Student: The target is a DsbA family protein from an unclassified Streptomyces.

Its sequence is: MSDSTPDAPPTAPVLVDLWCELECPDCHRALTDVHALRARYGDRVEIRLRHFPLEKHRHAYAAAQAAEEAAAQGKDWAYIEAVLGRTAELSRAGESLLLEIAGELGLDAEEFDTALIDGRHLLIVDADQAEGKAIGVTGTPTYVVGGERLDGGKSQDGLRERIEGIVDGLLAPRA

The starting binder is: LLKIIEDFLEFHREFFKVMRPFRRAKKSGKKLSKKYVKNVKKMSYAYYFFKRFVLEAIREYAASQ

Backbone model:
């Protein structure tokens, strides 16, 4: 269903912020909902990963920086999903896995390694975490859509349906 | 707040004196010692977390005006 008419301005997509960290197995499980939301809404939603590195996860900050470098090189979600599929390996191998995945995706490995050292992405990661804390995010995954914060850290049951209800309401035609 | 900003600006200058040669060495493919790389990384973290602290202090000051 088109959200536009010949006389209407272009409609911006509904923003779904997903507060996430890449060493978190719960965030890996959230990919099912991410994929379903993209399949259902297409370009009418934009799912944006917001970094929330957890203190208990040793490599979370490095992985967040790695995701930012992958985005700078044009492969943000491919990289995010590849890392999330290997959280146990990330916990064991650390940054060597982050570089290995960059290589598997054809990214510039030397620039990637430099980015993990020189801190070029730290402020973006830190700003995301600070914003998440300010709006009450305490764990991952956490969704924010339509001004509502939806915690998926313990259980994701029914969470996609709630997100869909909010998105449907925001996409509904107005008189 | 001025003193904190002055301290940060000095750290900023020193940080980039370290960072520019490091980036050139990485781009040229030179082998770098593990200790040197570890120290650069520690300085990077310290620099950017100090920058965040200063930015938060400026925001708090601005909000109180």
């Amino acid at each position: 269903m088109s959200d536009s008419t010949p006389d209407a301005p272009p409609t911006a997509p509904v923003l779904v912020d997903l507060w996430c960290e890449l060493e978190c197995p719960d965030c890996h499980r959230a990919l099912t909902d991410v994929h379903a939301l993209r399949a259902r809404y297409g370009d009418r939603v934009e799912i944006r990963l917001r970094h929330f590195p957890l203190e208990k996860h040793r490599h979370a900050y490095a992985a967040a920086q790695a995701a930012e470098e992958a985005a700078a090189q044009g492969k943000d979600w491919a990289y995010i999903e590849a890392v999330l599929g290997r959280t146990a390996e990330l916990s064991r191998a650390g940054e060597s896995l982050l570089l290995e995945i960059a290589g598997e995706l054809g990214l510039d490995a030397e620039e990637f390694d430099t980015a993990l050292i020189d801190g070029r992405h730290l402020l973006i990661v830190d700003a995301d975490q600070a914003e998440g804390k300010a709006i009450g995010v305490t764990g991952t995954p956490t969704y924010v859509v339509g001004g509502e914060r939806l915690d998926g850290g313990k259980s994701q049951d029914g969470l996609r349906e709630r997100i869909e209800g909010i998105v449907d309401g925001l996409l509904a035609p107005r008189a | 707040l001025l003193k904190i900003i002055e301290d940060f600006l000095e750290f900023h200058r020193e940080f980039f004196k370290v960072m520019r040669p490091f980036r050139r060495a990485k781009k040229s493919g030179k082998k770098l010692s593990k200790k040197y790389v570890k120290n650069v990384k520690k300085m990077s973290y310290a620099y950017y977390f100090f920058k965040r602290f200063v930015l938060e202090a400026i925001r708090e000051y601005a909000a109180s005006q």

All structures and binding effects here are computed, not measured, and may be mistaken.

Does changing Arg23 to Asn, Tyr45 to Val and Tyr48 to Val make a better binder? Arg23 pairs with target Asp118, Tyr45 hydrogen-bonds to target Gln65, and both tyrosines rest on target Leu122.

Tutor: No, a far worse one is predicted, with no reliable placement on the target. Losing a salt bridge and two broad rings probably removes too much contact.

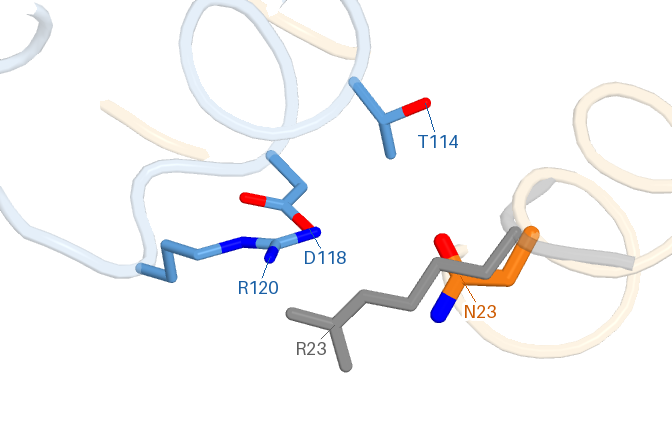
Arg23 to Asn is overlaid on the earlier pose, with the old side chain gray, the new one orange, and target Thr114, Asp118 and Arg120 blue. These views use one predicted model apiece and draw its polar contacts as dashes; the description keeps to bonds found in a majority of the models.

Student: Could Lys26 to Tyr and Lys41 to Leu give a tighter hold? Lys26 forms salt bridges with target Glu110 and Asp113, and Lys41 with target Glu95.

Tutor: No, the predicted hold is much looser, and the binder's position becomes uncertain. Neither replacement offers a positive charge to those acidic residues, which may explain it.

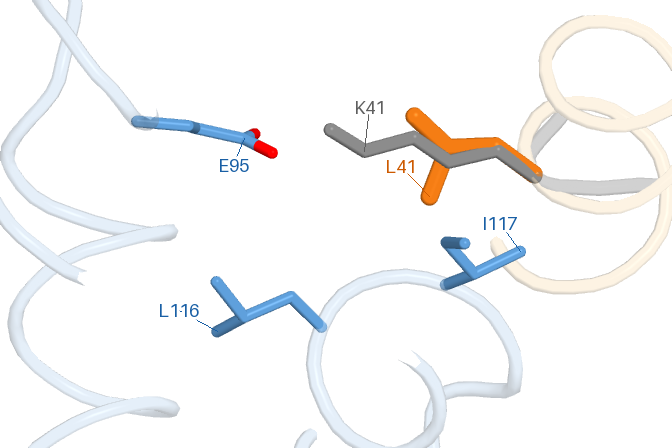
Lys41 to Leu is overlaid on the earlier pose near target Glu95, Leu116 and Ile117.

Student: Would a variant with Ser44 to Arg and Phe49 to Asn outcompete the running best? Ser44 hydrogen-bonds to the target backbone at Ile117 and Asp118, and Phe49 lies against target Tyr61.

Tutor: No, it is expected to lose. The binder sits differently, with Arg44 reaching target Glu95 and the Leu116 backbone, while Asn49 finds no lasting partner. Arginine may be too long for the serine's place, though the lost ring could also matter.

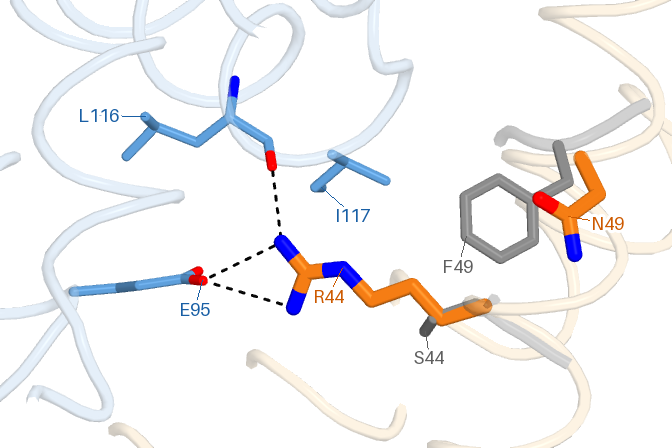
Ser44 to Arg and Phe49 to Asn appear in the new pose with target Glu95, Leu116 and Ile117.

Student: Does binding go down after Lys26 to Gln and Tyr45 to Arg? The lysine pairs with target Glu110 and Asp113, and the tyrosine meets target Gln65 and Leu122.

Tutor: Yes, predicted binding drops sharply, and no dependable pose emerges. Glutamine is polar but cannot form salt bridges, a possible cost that I cannot separate from losing the tyrosine.

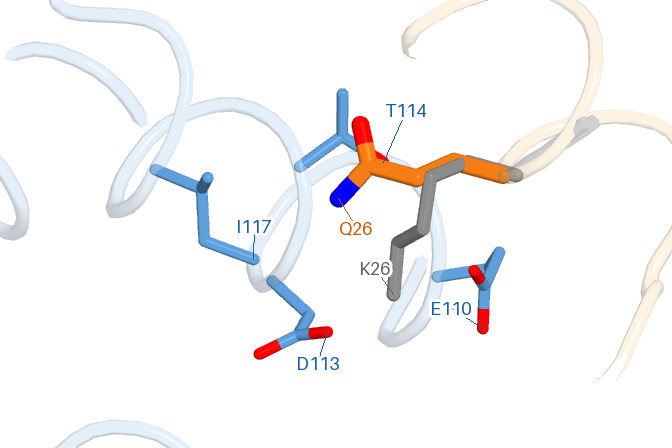
Lys26 to Gln is overlaid on the earlier pose near target Glu110, Asp113 and Thr114.

Student: At those same positions, do Lys26 to Gly and Tyr45 to Ile improve the binder?

Tutor: No, it is modelled as far worse, without a clear bound position. Glycine offers the acidic patch no side chain and may loosen the first helix, while isoleucine lacks the hydroxyl for target Gln65.

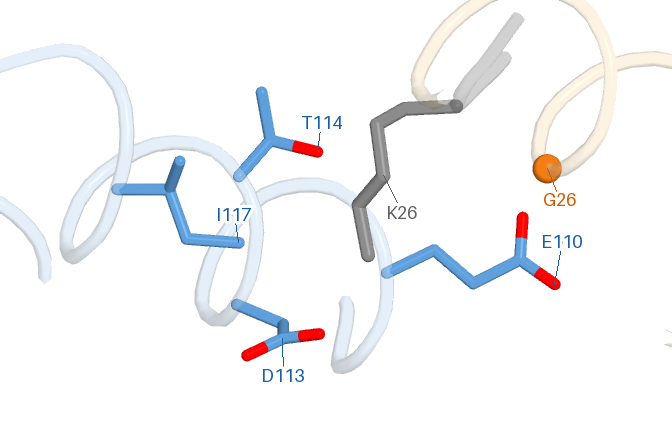
Lys26 to Gly is shown with target Glu110, Asp113 and Thr114.

Student: Could Met19 to Gln, Arg23 to Leu and Lys26 to Leu tighten the hold? Met19 and Arg23 touch target Asp118, and Lys26 bridges target Glu110 and Asp113.

Tutor: No, a much looser hold is expected, and the pose is unresolved. Leucine suits a helix, but is probably a poor partner for these carboxylates.

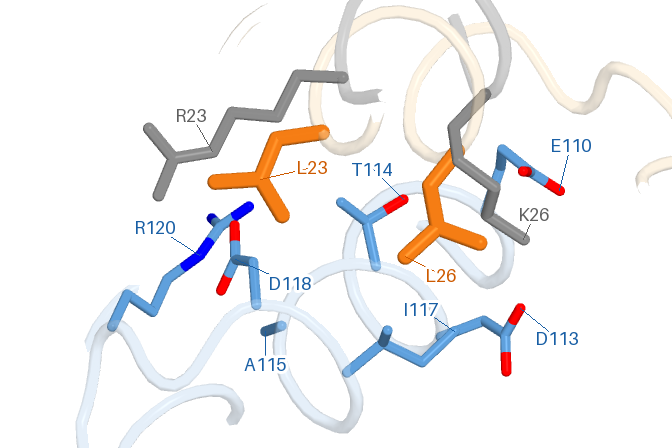
Arg23 to Leu and Lys26 to Leu are overlaid on the earlier pose near target Glu110, Asp113 and Asp118.

Student: Would Phe22 to Ser, Tyr45 to Ile and Phe49 to Tyr beat the running best? The old rings lie against target Ile117, Leu122 and Tyr61, respectively.

Tutor: No, this variant is predicted to lose heavily, with no trustworthy pose. Less nonpolar cover for target Ile117 is one plausible cause among the three substitutions.

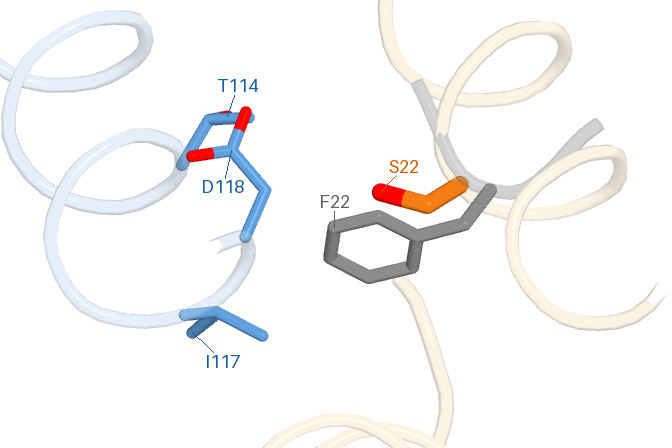
Phe22 to Ser is overlaid on the earlier pose near target Thr114, Ile117 and Asp118.

Student: Does binding fall with Arg23 to Glu, Lys26 to Ala and Val37 to Glu? The two basic residues pair with the target's acidic patch, and Val37 touches target Ile117.

Tutor: Yes, computed binding falls steeply, and the binder cannot be placed with confidence. Removing positive charges and adding negative ones likely turns attraction into repulsion.

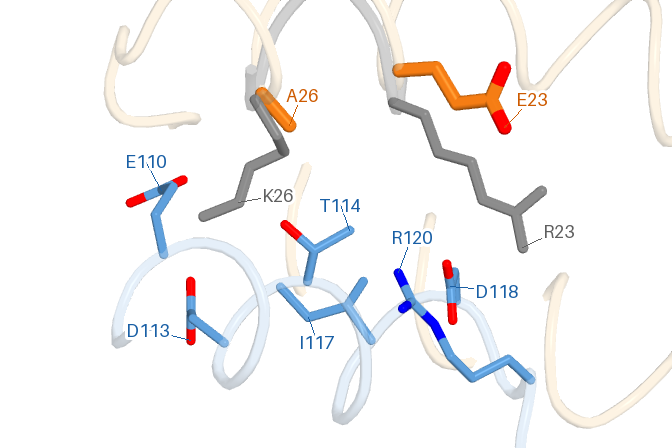
Lys26 to Ala and Arg23 to Glu are overlaid on the earlier pose near target Glu110, Asp113 and Asp118.

Student: Do Tyr48 to Gln and Lys51 to Leu make a better binder? Tyr48 rests on target Gly119 and Leu122, and Lys51 on target Leu123.

Tutor: Yes, a far better one is predicted, and it becomes the running best. Gln48 keeps the tyrosine's contacts and adds hydrogen bonds to target Gln65 and the backbone of Leu116 and Ile117. Leu51 covers target Leu122 and Leu123. The pose shifts, bringing binder Phe15 and Phe16 onto target Asp118 and taking binder Val37 and Val40 off target Ile117. Both the hydrogen bonds and the nonpolar packing plausibly help, but neither substitution is tested alone.

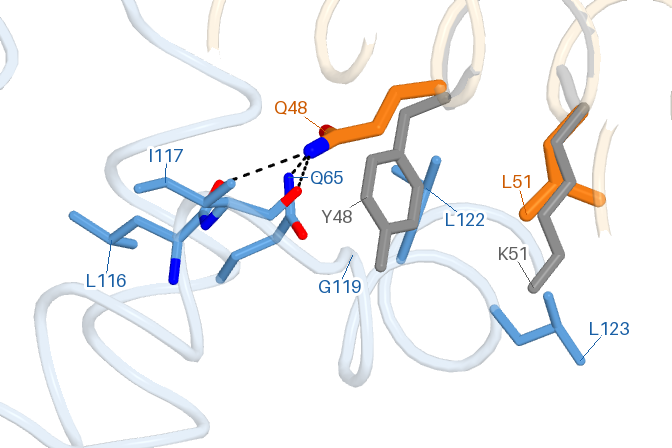
Tyr48 to Gln and Lys51 to Leu appear in the new pose with target Gln65, Leu116, Leu122 and Leu123.

Student: From there, could Lys41 to Asn and Ser44 to Leu give a firmer hold? Both old residues touch target Ile117, and Ser44 hydrogen-bonds to its backbone.

Tutor: No, the modelled hold is far looser, with no convincing pose. Leucine's side chain cannot make that hydrogen bond and may crowd the site, though losing Lys41 could contribute.

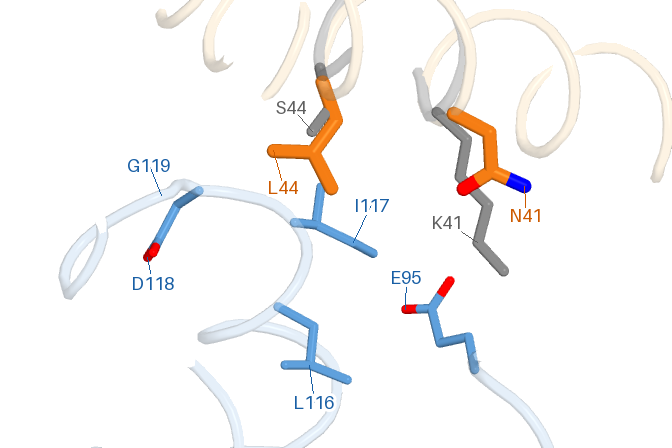
Ser44 to Leu and Lys41 to Asn are overlaid on the earlier pose near target Glu95, Ile117 and Asp118.

Student: Would Leu51 to Glu and Leu55 to Arg outcompete the running best? Leu51 covers target Leu122 and Leu123, and Leu55 touches target Leu123 and Asp126.

Tutor: No, the variant is expected to lose by a wide margin. Glu51 still touches target Leu122 but sits near the negative Asp126, while Arg55 lies against target Asp126 and Ala130. Charge repulsion and the uncovering of target Leu123 are likely costs.

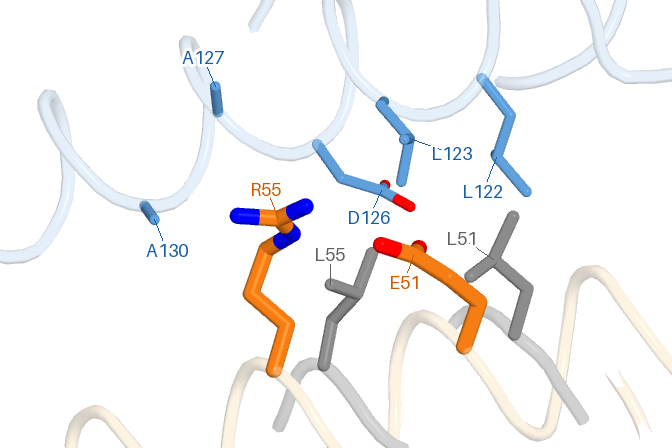
Leu55 to Arg and Leu51 to Glu are shown with target Leu122, Leu123, Asp126 and Ala130.

Student: Does binding weaken after Met19 to Ile and Ser44 to Gly? Met19 touches target Ile117 and Asp118, and Ser44 bonds to the Ile117 backbone.

Tutor: No, predicted binding stays about level, so the running best is unchanged. Ile19 meets target Thr114 and Asp118, and Gly44 only grazes Ile117. New links from binder Lys41 to target Asp113 and binder Tyr45 to target Glu95 may compensate. Smallness at position 44 may matter more than the hydrogen bond.

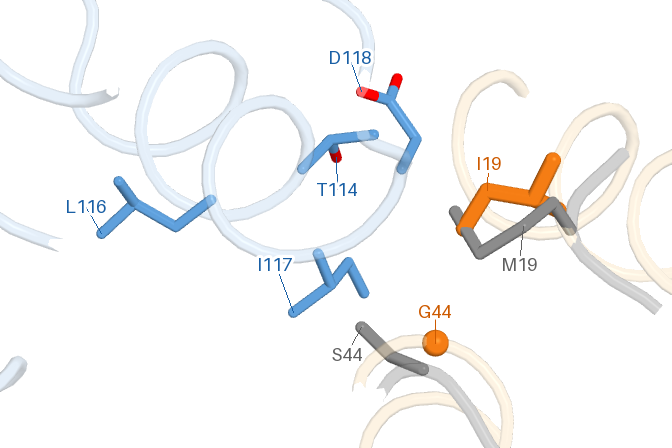
Met19 to Ile and Ser44 to Gly are shown with target Thr114, Ile117 and Asp118.

Student: Do Tyr45 to Phe, Leu51 to Arg and Arg52 to Lys improve the binder? Tyr45 now has no steady partner, Leu51 covers the two target leucines, and Arg52 pairs with target Glu55 while touching Tyr61 and Leu122.

Tutor: No, the prediction is far worse. Arg51 gains a salt bridge to target Asp126 but leaves Leu123, Lys52 keeps only target Tyr61, and Phe45 remains unengaged. The new charge pair apparently cannot repay the lost contacts.

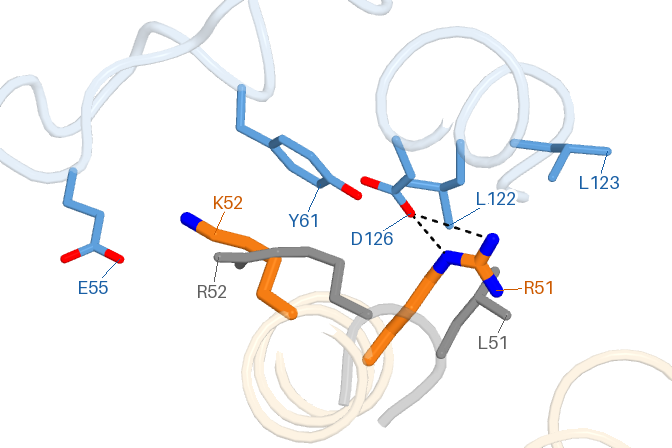
Leu51 to Arg and Arg52 to Lys are shown with target Glu55, Tyr61, Leu122, Leu123 and Asp126.

Student: Could Phe16 to Ile, Arg23 to Lys and Tyr45 to Arg tighten the hold? Phe16 touches target Asp118, Arg23 forms a salt bridge with it, and Tyr45 has no regular contact.

Tutor: Yes, a tighter hold is predicted, and all three carry forward. Lys23 keeps the salt bridge, still near the positive target Arg120, while Ile16 and Arg45 make no lasting contact. Binder Gln48 loses its bond to target Ile117, and binder Arg52 its bridge to target Glu55. The contacts do not explain this gain.

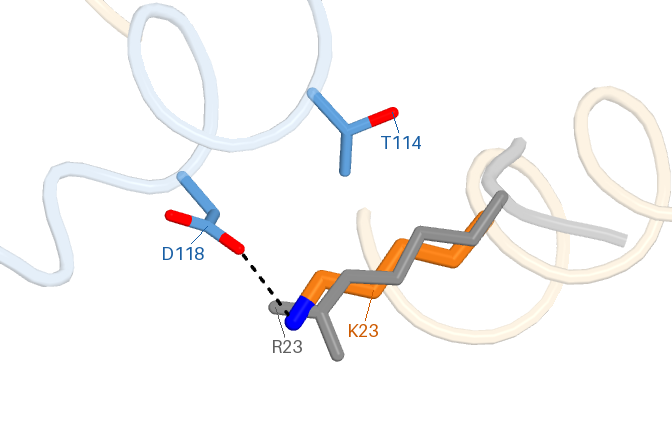
Arg23 to Lys is shown with target Thr114 and Asp118.

Student: Would Phe15 to His, Lys27 to Tyr and Leu51 to Phe beat this running best? Phe15 rests on target Asp118, Lys27 has no steady partner, and Leu51 meets target Leu122 and Leu123.

Tutor: No, it is predicted to fall far behind. His15 only brushes the target, although Tyr27 hydrogen-bonds to target Glu111 and Phe51 still contacts both leucines. Lost packing at position 15 or extra bulk at 51 could be responsible.

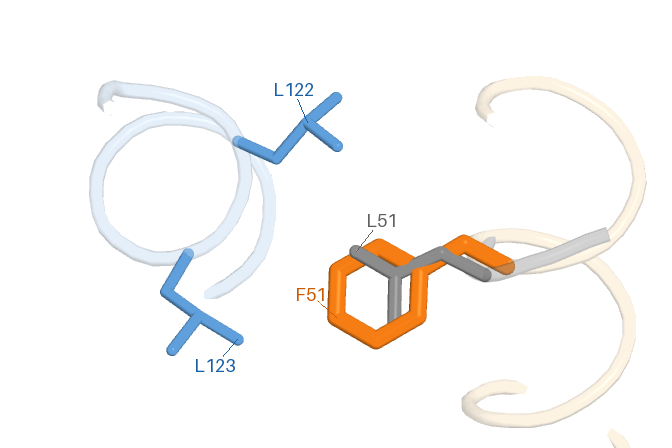
Leu51 to Phe is shown with target Leu122 and Leu123.

Student: Does binding go down with Gln48 to Tyr, Leu55 to Tyr and Arg59 to Lys? Gln48 bonds to target Gln65 and the Leu116 backbone, Leu55 touches target Asp126, and Arg59 forms a salt bridge with it.

Tutor: Yes, expected binding drops greatly, leaving no reliable pose. Tyrosine probably cannot reproduce the glutamine's hydrogen bonds, though the other substitutions may share the blame.

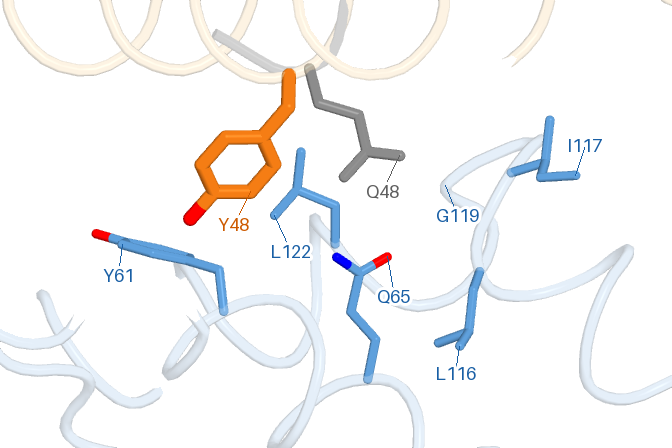
Gln48 to Tyr is overlaid on the earlier pose near target Gln65, Leu116 and Leu122.

Student: Which design is best overall?

Tutor: The one carrying Phe16 to Ile, Arg23 to Lys, Tyr45 to Arg, Tyr48 to Gln and Lys51 to Leu. It is predicted to bind far better than the start, with a confidently modelled interface.

Its sequence is: LLKIIEDFLEFHREFIKVMRPFKRAKKSGKKLSKKYVKNVKKMSRAYQFFLRFVLEAIREYAASQ

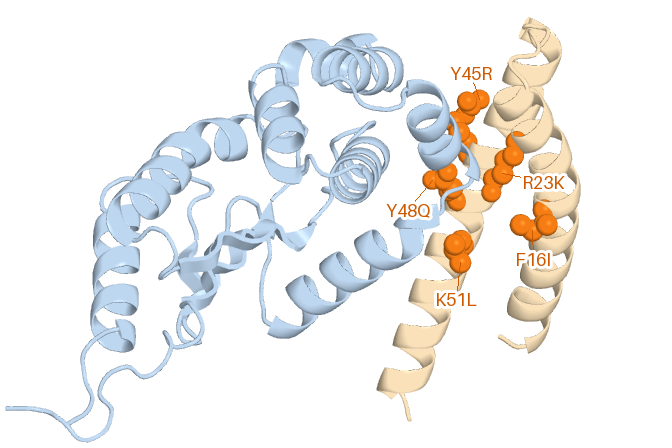
The final complex shows the target in pale blue and the binder in pale orange, with side chains that differ from the start as orange spheres.

Student: What does this target want from a binder?

Tutor: On the binder's first helix, the predictions favor positive side chains at 23 and 26, facing target Asp118, Glu110 and Asp113. Beside them, nonpolar binder Phe15, Met19 and Phe22 cover target Ile117 and Asp118.

On the second helix, they favor Lys41 and a small residue at 44 beside target Ile117, glutamine at 48 for target Gln65 and the Leu116 backbone, and leucine at 51 for target Leu122 and Leu123. Binder Arg52, Leu55 and Arg59 extend the interface across target Tyr61, Asp126 and Ala130.

Because the substitutions come in groups, each preference is an inference. With that caution, the predictions argue against removing the positive charges at 23 and 26, bringing negative charge near the target's acidic residues, putting bulky side chains at 44 or 48, and placing either charge at 51.